# Mutations in a minibinder against a Paenibacillus acetyltransferase

The target was a GCN5 family acetyltransferase from Paenibacillus, possibly one domain of the full protein. All structures and outcomes here were computed, and none was measured.

Target sequence: MGIQIINLADRMEYYETVCQWIWKQWASDKPIENVRYAVSHNSQTDRVPMTFVALEGEEAVGTVSFWMNDLSFRQDLSPWLACLYVSEEHRGKGIPRELQNRVIEEAKKLGYNELYLITTHDDYYERSGWDFIERAPKPSGDFTKIYRKDLTI

Starting design: DEEPSASASGGNGKSNEAFDYPGPSELEIKLLKEMAKYSQLFDKARKEGDEKAKEKARKKFYEAYRAFMEEHRKQQAKKRQ

Structure prediction before any mutation:
Amino acid sequence: MGIQIINLADRMEYYETVCQWIWKQWASDKPIENVRYAVSHNSQTDRVPMTFVALEGEEAVGTVSFWMNDLSFRQDLSPWLACLYVSEEHRGKGIPRELQNRVIEEAKKLGYNELYLITTHDDYYERSGWDFIERAPKPSGDFTKIYRKDLTI
Amino acid sequence: DEEPSASASGGNGKSNEAFDYPGPSELEIKLLKEMAKYSQLFDKARKEGDEKAKEKARKKFYEAYRAFMEEHRKQQAKKRQ
């Protein structure tokens, strides 16, 4: 039974595990209630936004989000893969690729032709078939890198 | 085929603006805290193999979740007036 990727909306009992991961990685300077509020609304089943969880048995081992936007200066780019995280104990098992594939599959089903993400990582996403587009500022003043995946091929 | 622990959405542990907004009412915050509580109890019961506690926590979670969504709809209706 390997890794199963589920939509959080169908299994909301994993809610707090996902909120804690996202909070620690991307919002630890803010009240966790902000993350809890966002995740409660980011768990649609038939449209963006969505949240997916990787399970090994009944254990949550990773998550990824599928959003309309993840960089407010670039409202012209949509949709986005966001908040990709795999727990330390479960790395080295190909889980990040499975989570990416789940978002790509969903985006294609909903009729999107492209998918974006931002990251500070070098080289990883190129090896996963993503195209580097540009370096772009975030509202914080820090720079990030925008990647794009063509969903028509 | 391994990758970093946290990826997409920028750097580690820092301000993602998606989480900047003030958001919920006091009642919504209370209900979000109850959802979190029962989600944690579910995970604890799962790890301990306590099937009764696991199912009870799941039921309580969904009660809180339905209450939160109902309160959210009320807040949105007020804003449209």

The 81-residue binder met the target with a long N-terminal loop and two helices. In the loop, S7 and S9 made hydrogen bonds to the target backbone, while F19 nestled among target I22, W26, V35 and W67. The first helix laid L32 and A36 across target E16, R36 and Y37. The second brought aromatic side chains against target M12, Y15 and H41.

Each candidate was made from the incumbent, the best design at that point, and compared with it. Residues belong to the binder unless marked as the target's.

## 1. A36L

A36, in the first helix, rested against target E16 and R36. Leucine was predicted to impair binding severely and was dropped. No reliable bound pose emerged, suggesting that a branched side chain could not fit where a methyl group had.

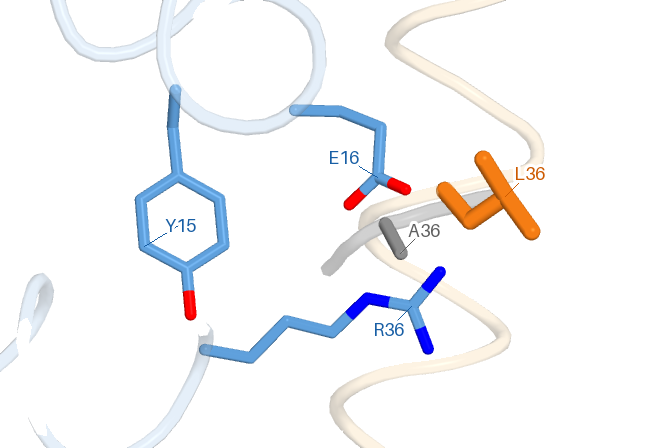
A36L near target Y15, E16 and R36, with the old side chain gray, the new one orange and target residues blue. In every panel, a dashed line is a polar contact in that particular model; a bond that most other predictions lack is treated as absent in the text.

## 2. D1K

D1, at the tip of the loop, had no persistent target contact. Predicted binding was essentially unchanged, and the incumbent stayed. K1 found no partner either, which probably made its charge unimportant. Nearby, S5 lost its hydrogen bonds to target V86 and R91 without evident cost.

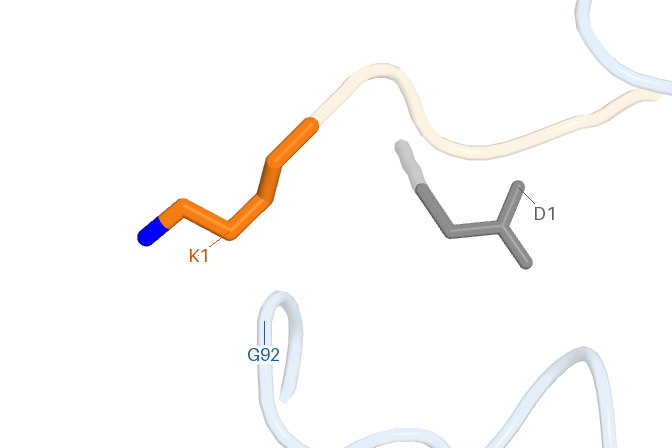
D1K near target G92, with the old binder laid onto the new pose.

## 3. S5A

Loop residue S5 hydrogen-bonded to target R91 and, through its backbone, to target V86. The calculation showed no real preference, so serine remained. Alanine only grazed these residues, implying that the bonds contributed little overall.

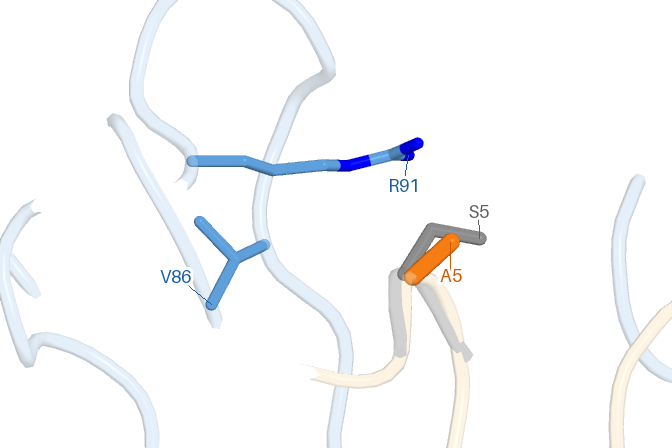
S5A beside target V86 and R91.

## 4. E17F+K33L+R58G

Loop residue E17 hydrogen-bonded to target S72, and K33 in the first helix brushed target E33 and R36. R58, in the second helix, formed a salt bridge with target E13. The calculation strongly disfavored this candidate, and it was discarded. The binder could not be placed with confidence. Removing polar partners or putting glycine in a helix might explain this, but the mutations were not tested separately.

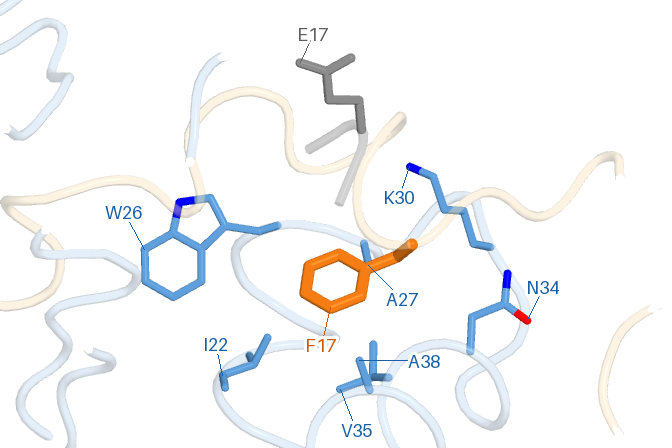
E17F, with the variant laid onto the earlier pose and target residues including W26, K30 and N34 drawn.

## 5. Y65K

Y65, in the second helix, lay against target M12. Predicted binding was improved, and this candidate became the incumbent. K65 still contacted target M12, presumably through its aliphatic stem, while F42 lost touch with target Y14. The contacts did not explain the gain.

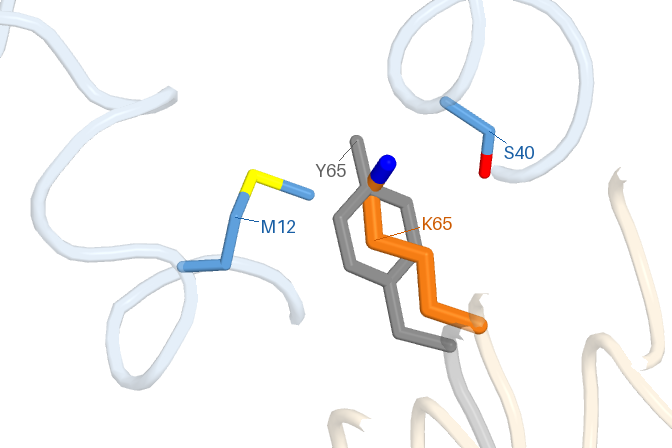
Y65K with target M12 and S40.

## 6. A6N+Q40N+M69T

A6 in the loop touched target Q25, while Q40 and M69 on the helices met target E16 and H41, respectively. Together the mutations were predicted to impair binding, and none was kept. N6 added a hydrogen bond to target Q25 and N40 retained its partner, but T69 had no lasting contact. Threonine's shorter reach and poorer fit to helices offered one possible cause.

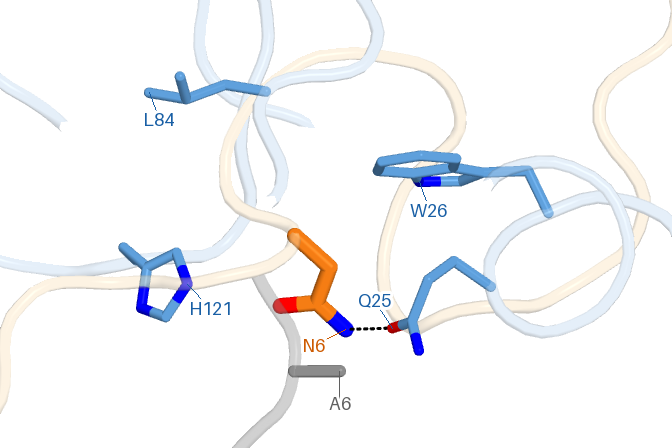
A6N among target Q25, W26, L84 and H121, with the old binder laid onto the new pose.

## 7. F42W

F42, in the first helix, leaned on target E13. Tryptophan was predicted to improve binding greatly and joined Y65K in the incumbent. W42 reached both target M12 and E13. S39 gained a hydrogen bond to the backbone of target M12 as Y62 lost its own, and D43 met target E13. The broader indole probably covered this patch better, outweighing a lost salt bridge between K54 and target E58.

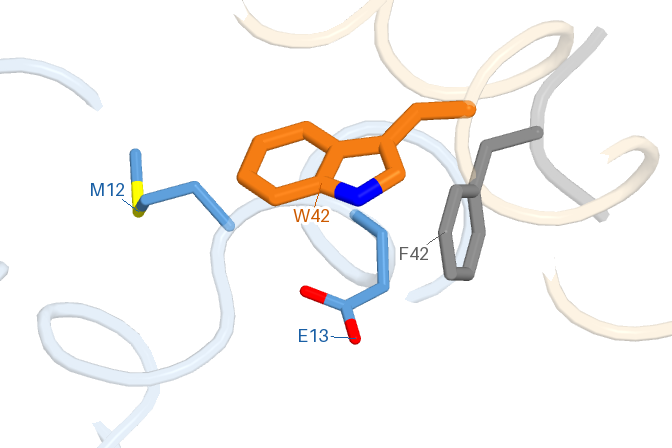
F42W beside target M12 and E13.

## 8. E2D+P4D+A36Q

In the loop, E2 skimmed the region around target H121 and Y124, and P4 rested on both. A36 faced target E16 and R36. Predicted binding was sharply reduced, leaving the incumbent in place. D2 had no stable contact, D4 only brushed target R91 and P96, and R46 lost a salt bridge with target E13. Q36 kept alanine's neighbors. Crowding there would agree with A36L, although losing the rigid proline could also have mattered.

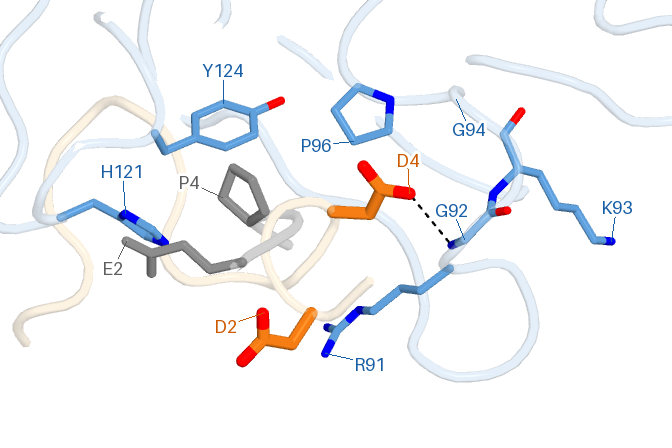
P4D and E2D, with target residues including R91, P96, H121 and Y124.

## 9. A6T+N12Q+H72Y

In the loop, A6 contacted target Q25 and W26, and N12 grazed target T120. H72, in the second helix, lay against target Y37 and H41 and hydrogen-bonded to the former. Predicted binding was about the same, and the set was not adopted. T6 touched target Q25 and Y85, Q12 had no regular partner, and Y72 preserved the packing without the hydrogen bond. These exchanges may have been minor or may have offset one another.

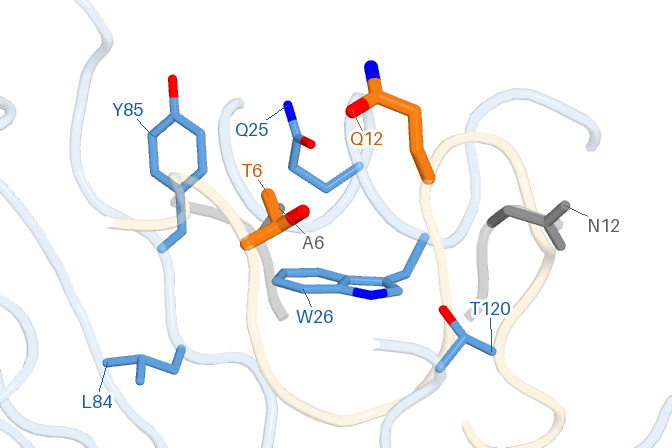
A6T and N12Q with target Q25, W26, L84, Y85 and T120.

## 10. L32Y

L32, in the first helix, sat against target R36 and Y37. Tyrosine was heavily disfavored by the calculation, so leucine stayed. No convincing complex was obtained. The long, rigid ring probably could not be accommodated between the binder and target helices.

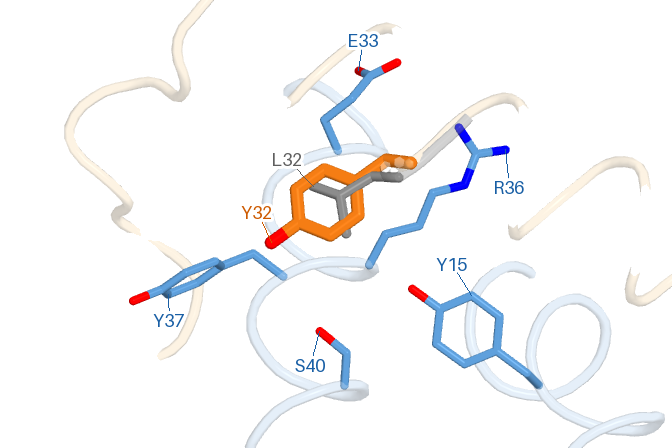
L32Y among target Y15, E33, R36, Y37 and S40.

## 11. A36G

The methyl group of A36 lay near target E16 and R36. Removing it left predicted binding roughly unchanged, and the incumbent was retained. G36 made only glancing contact, but L32 and K33 now met target E33, and S39 met target E16. The helix may have settled closer, compensating for the missing methyl.

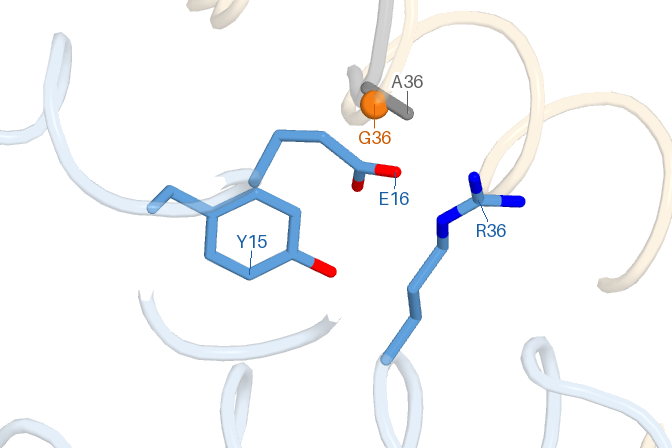
A36G with target Y15, E16 and R36.

## 12. G11E+K14L+L32S

In the loop, G11 lightly touched target T120 and K14 skimmed target Q25 to A27. L32 pressed against target R36 and Y37. This combination was predicted to impair binding substantially and was rejected. E11 had no consistent contact, L14 grazed target A27, and S32 scarcely reached target R36. S9, N16 and E17 also lost contacts. Serine was plausibly too small and polar to replace leucine, though a disturbed loop could equally have contributed.

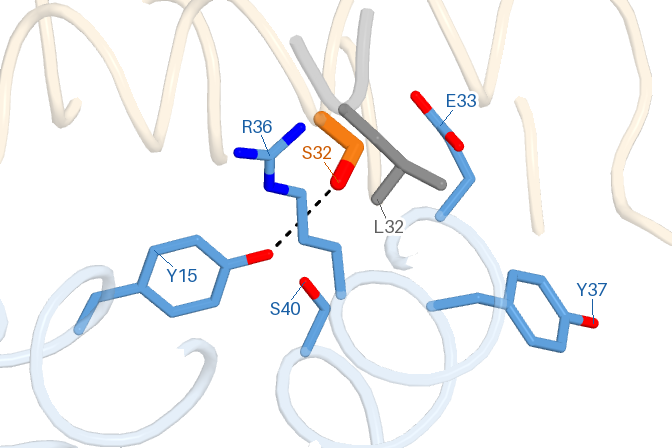
L32S among target Y15, E33, R36, Y37 and S40.

## 13. D20G

Loop residue D20 formed a salt bridge with target K30. Predicted binding was reduced with glycine, and aspartate was kept. The bridge disappeared, as did the hydrogen bond from N16 to target D70. New hydrogen bonds at S7 and A8 apparently could not make up for the lost charge pair and a more flexible backbone.

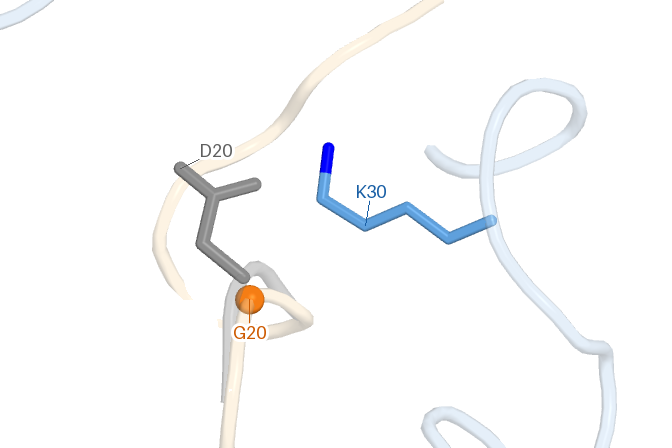
D20G beside target K30.

## 14. Y21N+P24L+A36G

Late in the loop, the backbone of Y21 hydrogen-bonded to target N34, and P24 rested on target Y37. A36 adjoined target E16 and R36. The calculation favored this candidate, which became the incumbent with all three mutations.

N21 only brushed target N34, but L24 spanned target E33 and Y37, and P22 settled against target N34 and Y37. Some packing was lost at D20, F68 and H72. Because A36G alone had been neutral, the gain probably involved the loop mutations, although neither was isolated and glycine might have helped in combination.

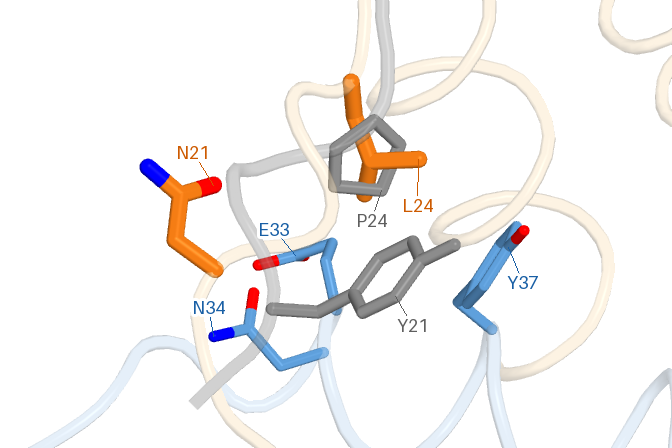
P24L and Y21N with target E33, N34 and Y37.

## 15. K14V+R46K+Y62F

K14 grazed the area around target Q25, and Y62 in the second helix lay on target M12. R46, in the first helix, formed salt bridges with target E13 and E58 and hydrogen-bonded to target Y14. The candidate was neither favored nor disfavored by the calculation and was not carried forward. V14 remained peripheral, F62 still met target M12, and K46 kept the salt bridges and the bond to target Y14. Preserving the charge and the ring seemed sufficient.

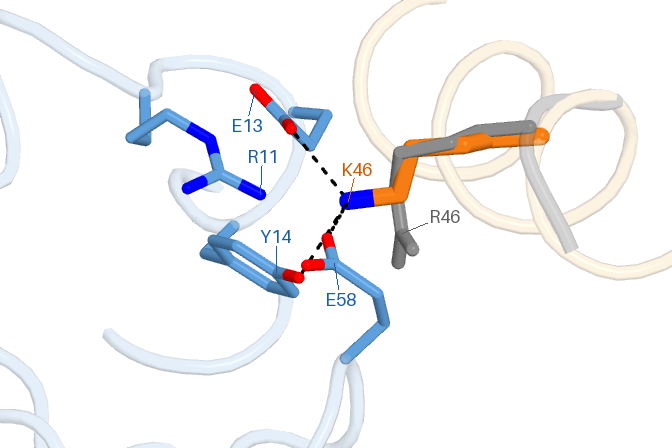
R46K among target R11, E13, Y14 and E58.

## 16. Q40A

Q40, in the first helix, lay alongside target E16. Predicted binding was effectively unchanged, so glutamine remained. A40 held the same contact, suggesting that the amide was dispensable. Elsewhere, S5 gained a hydrogen bond to target R91, while R46 lost polar links to target E13 and Y14.

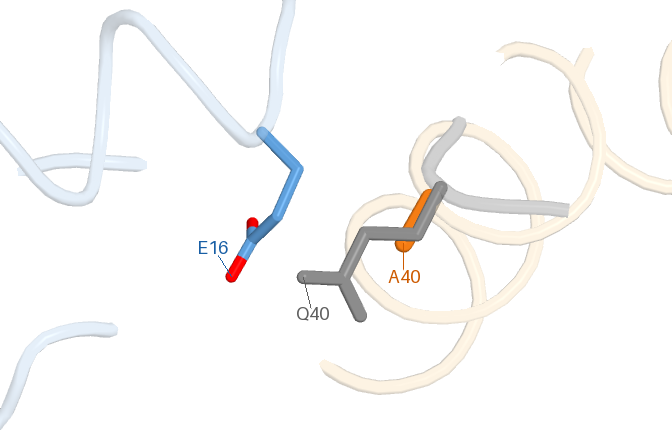
Q40A beside target E16.

## The final design

The best design was candidate 14, which carried Y21N+P24L+A36G+F42W+Y65K relative to the start. Its predicted binding was greatly improved over the starting design, and its interface was modelled with confidence.

Final sequence: DEEPSASASGGNGKSNEAFDNPGLSELEIKLLKEMGKYSQLWDKARKEGDEKAKEKARKKFYEAKRAFMEEHRKQQAKKRQ

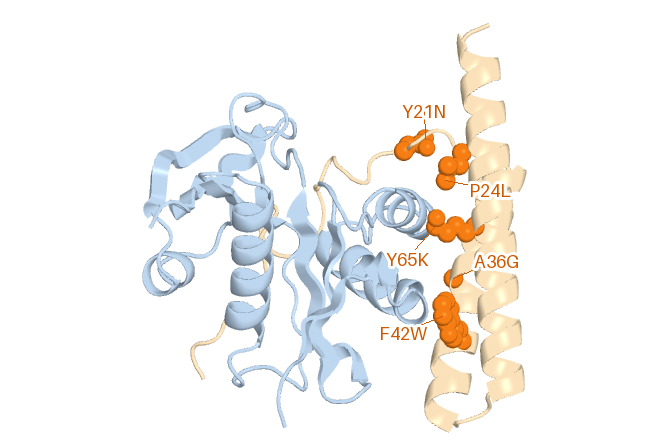
The whole final complex, with the target pale blue, the binder pale orange and side chains that differ from the start as orange spheres.

## What the predictions favored

In the final loop, F19 filled the hydrophobic site around target W26 and W67, while S9 and E17 hydrogen-bonded to target D70 and S72, respectively. None was mutated alone, so their importance was inferred mainly from contacts. The predictions favored an acidic residue at 20, opposite target K30. Leucine at 24, over target E33 and Y37, was favored as part of a combination.

On the helices, the calculation preferred tryptophan at 42 against target M12 and E13, and lysine over tyrosine at 65. It also favored a medium-sized aliphatic residue at 32 and a very small one, alanine or glycine, at 36. Either arginine or lysine appeared to serve at 46 near target E13 and E58, and positions 1, 5 and 40 tolerated the single mutations tried.

The clearest things to avoid, according to the predictions, were bulk at 36, tyrosine at 32 and removal of the acidic side chain at 20.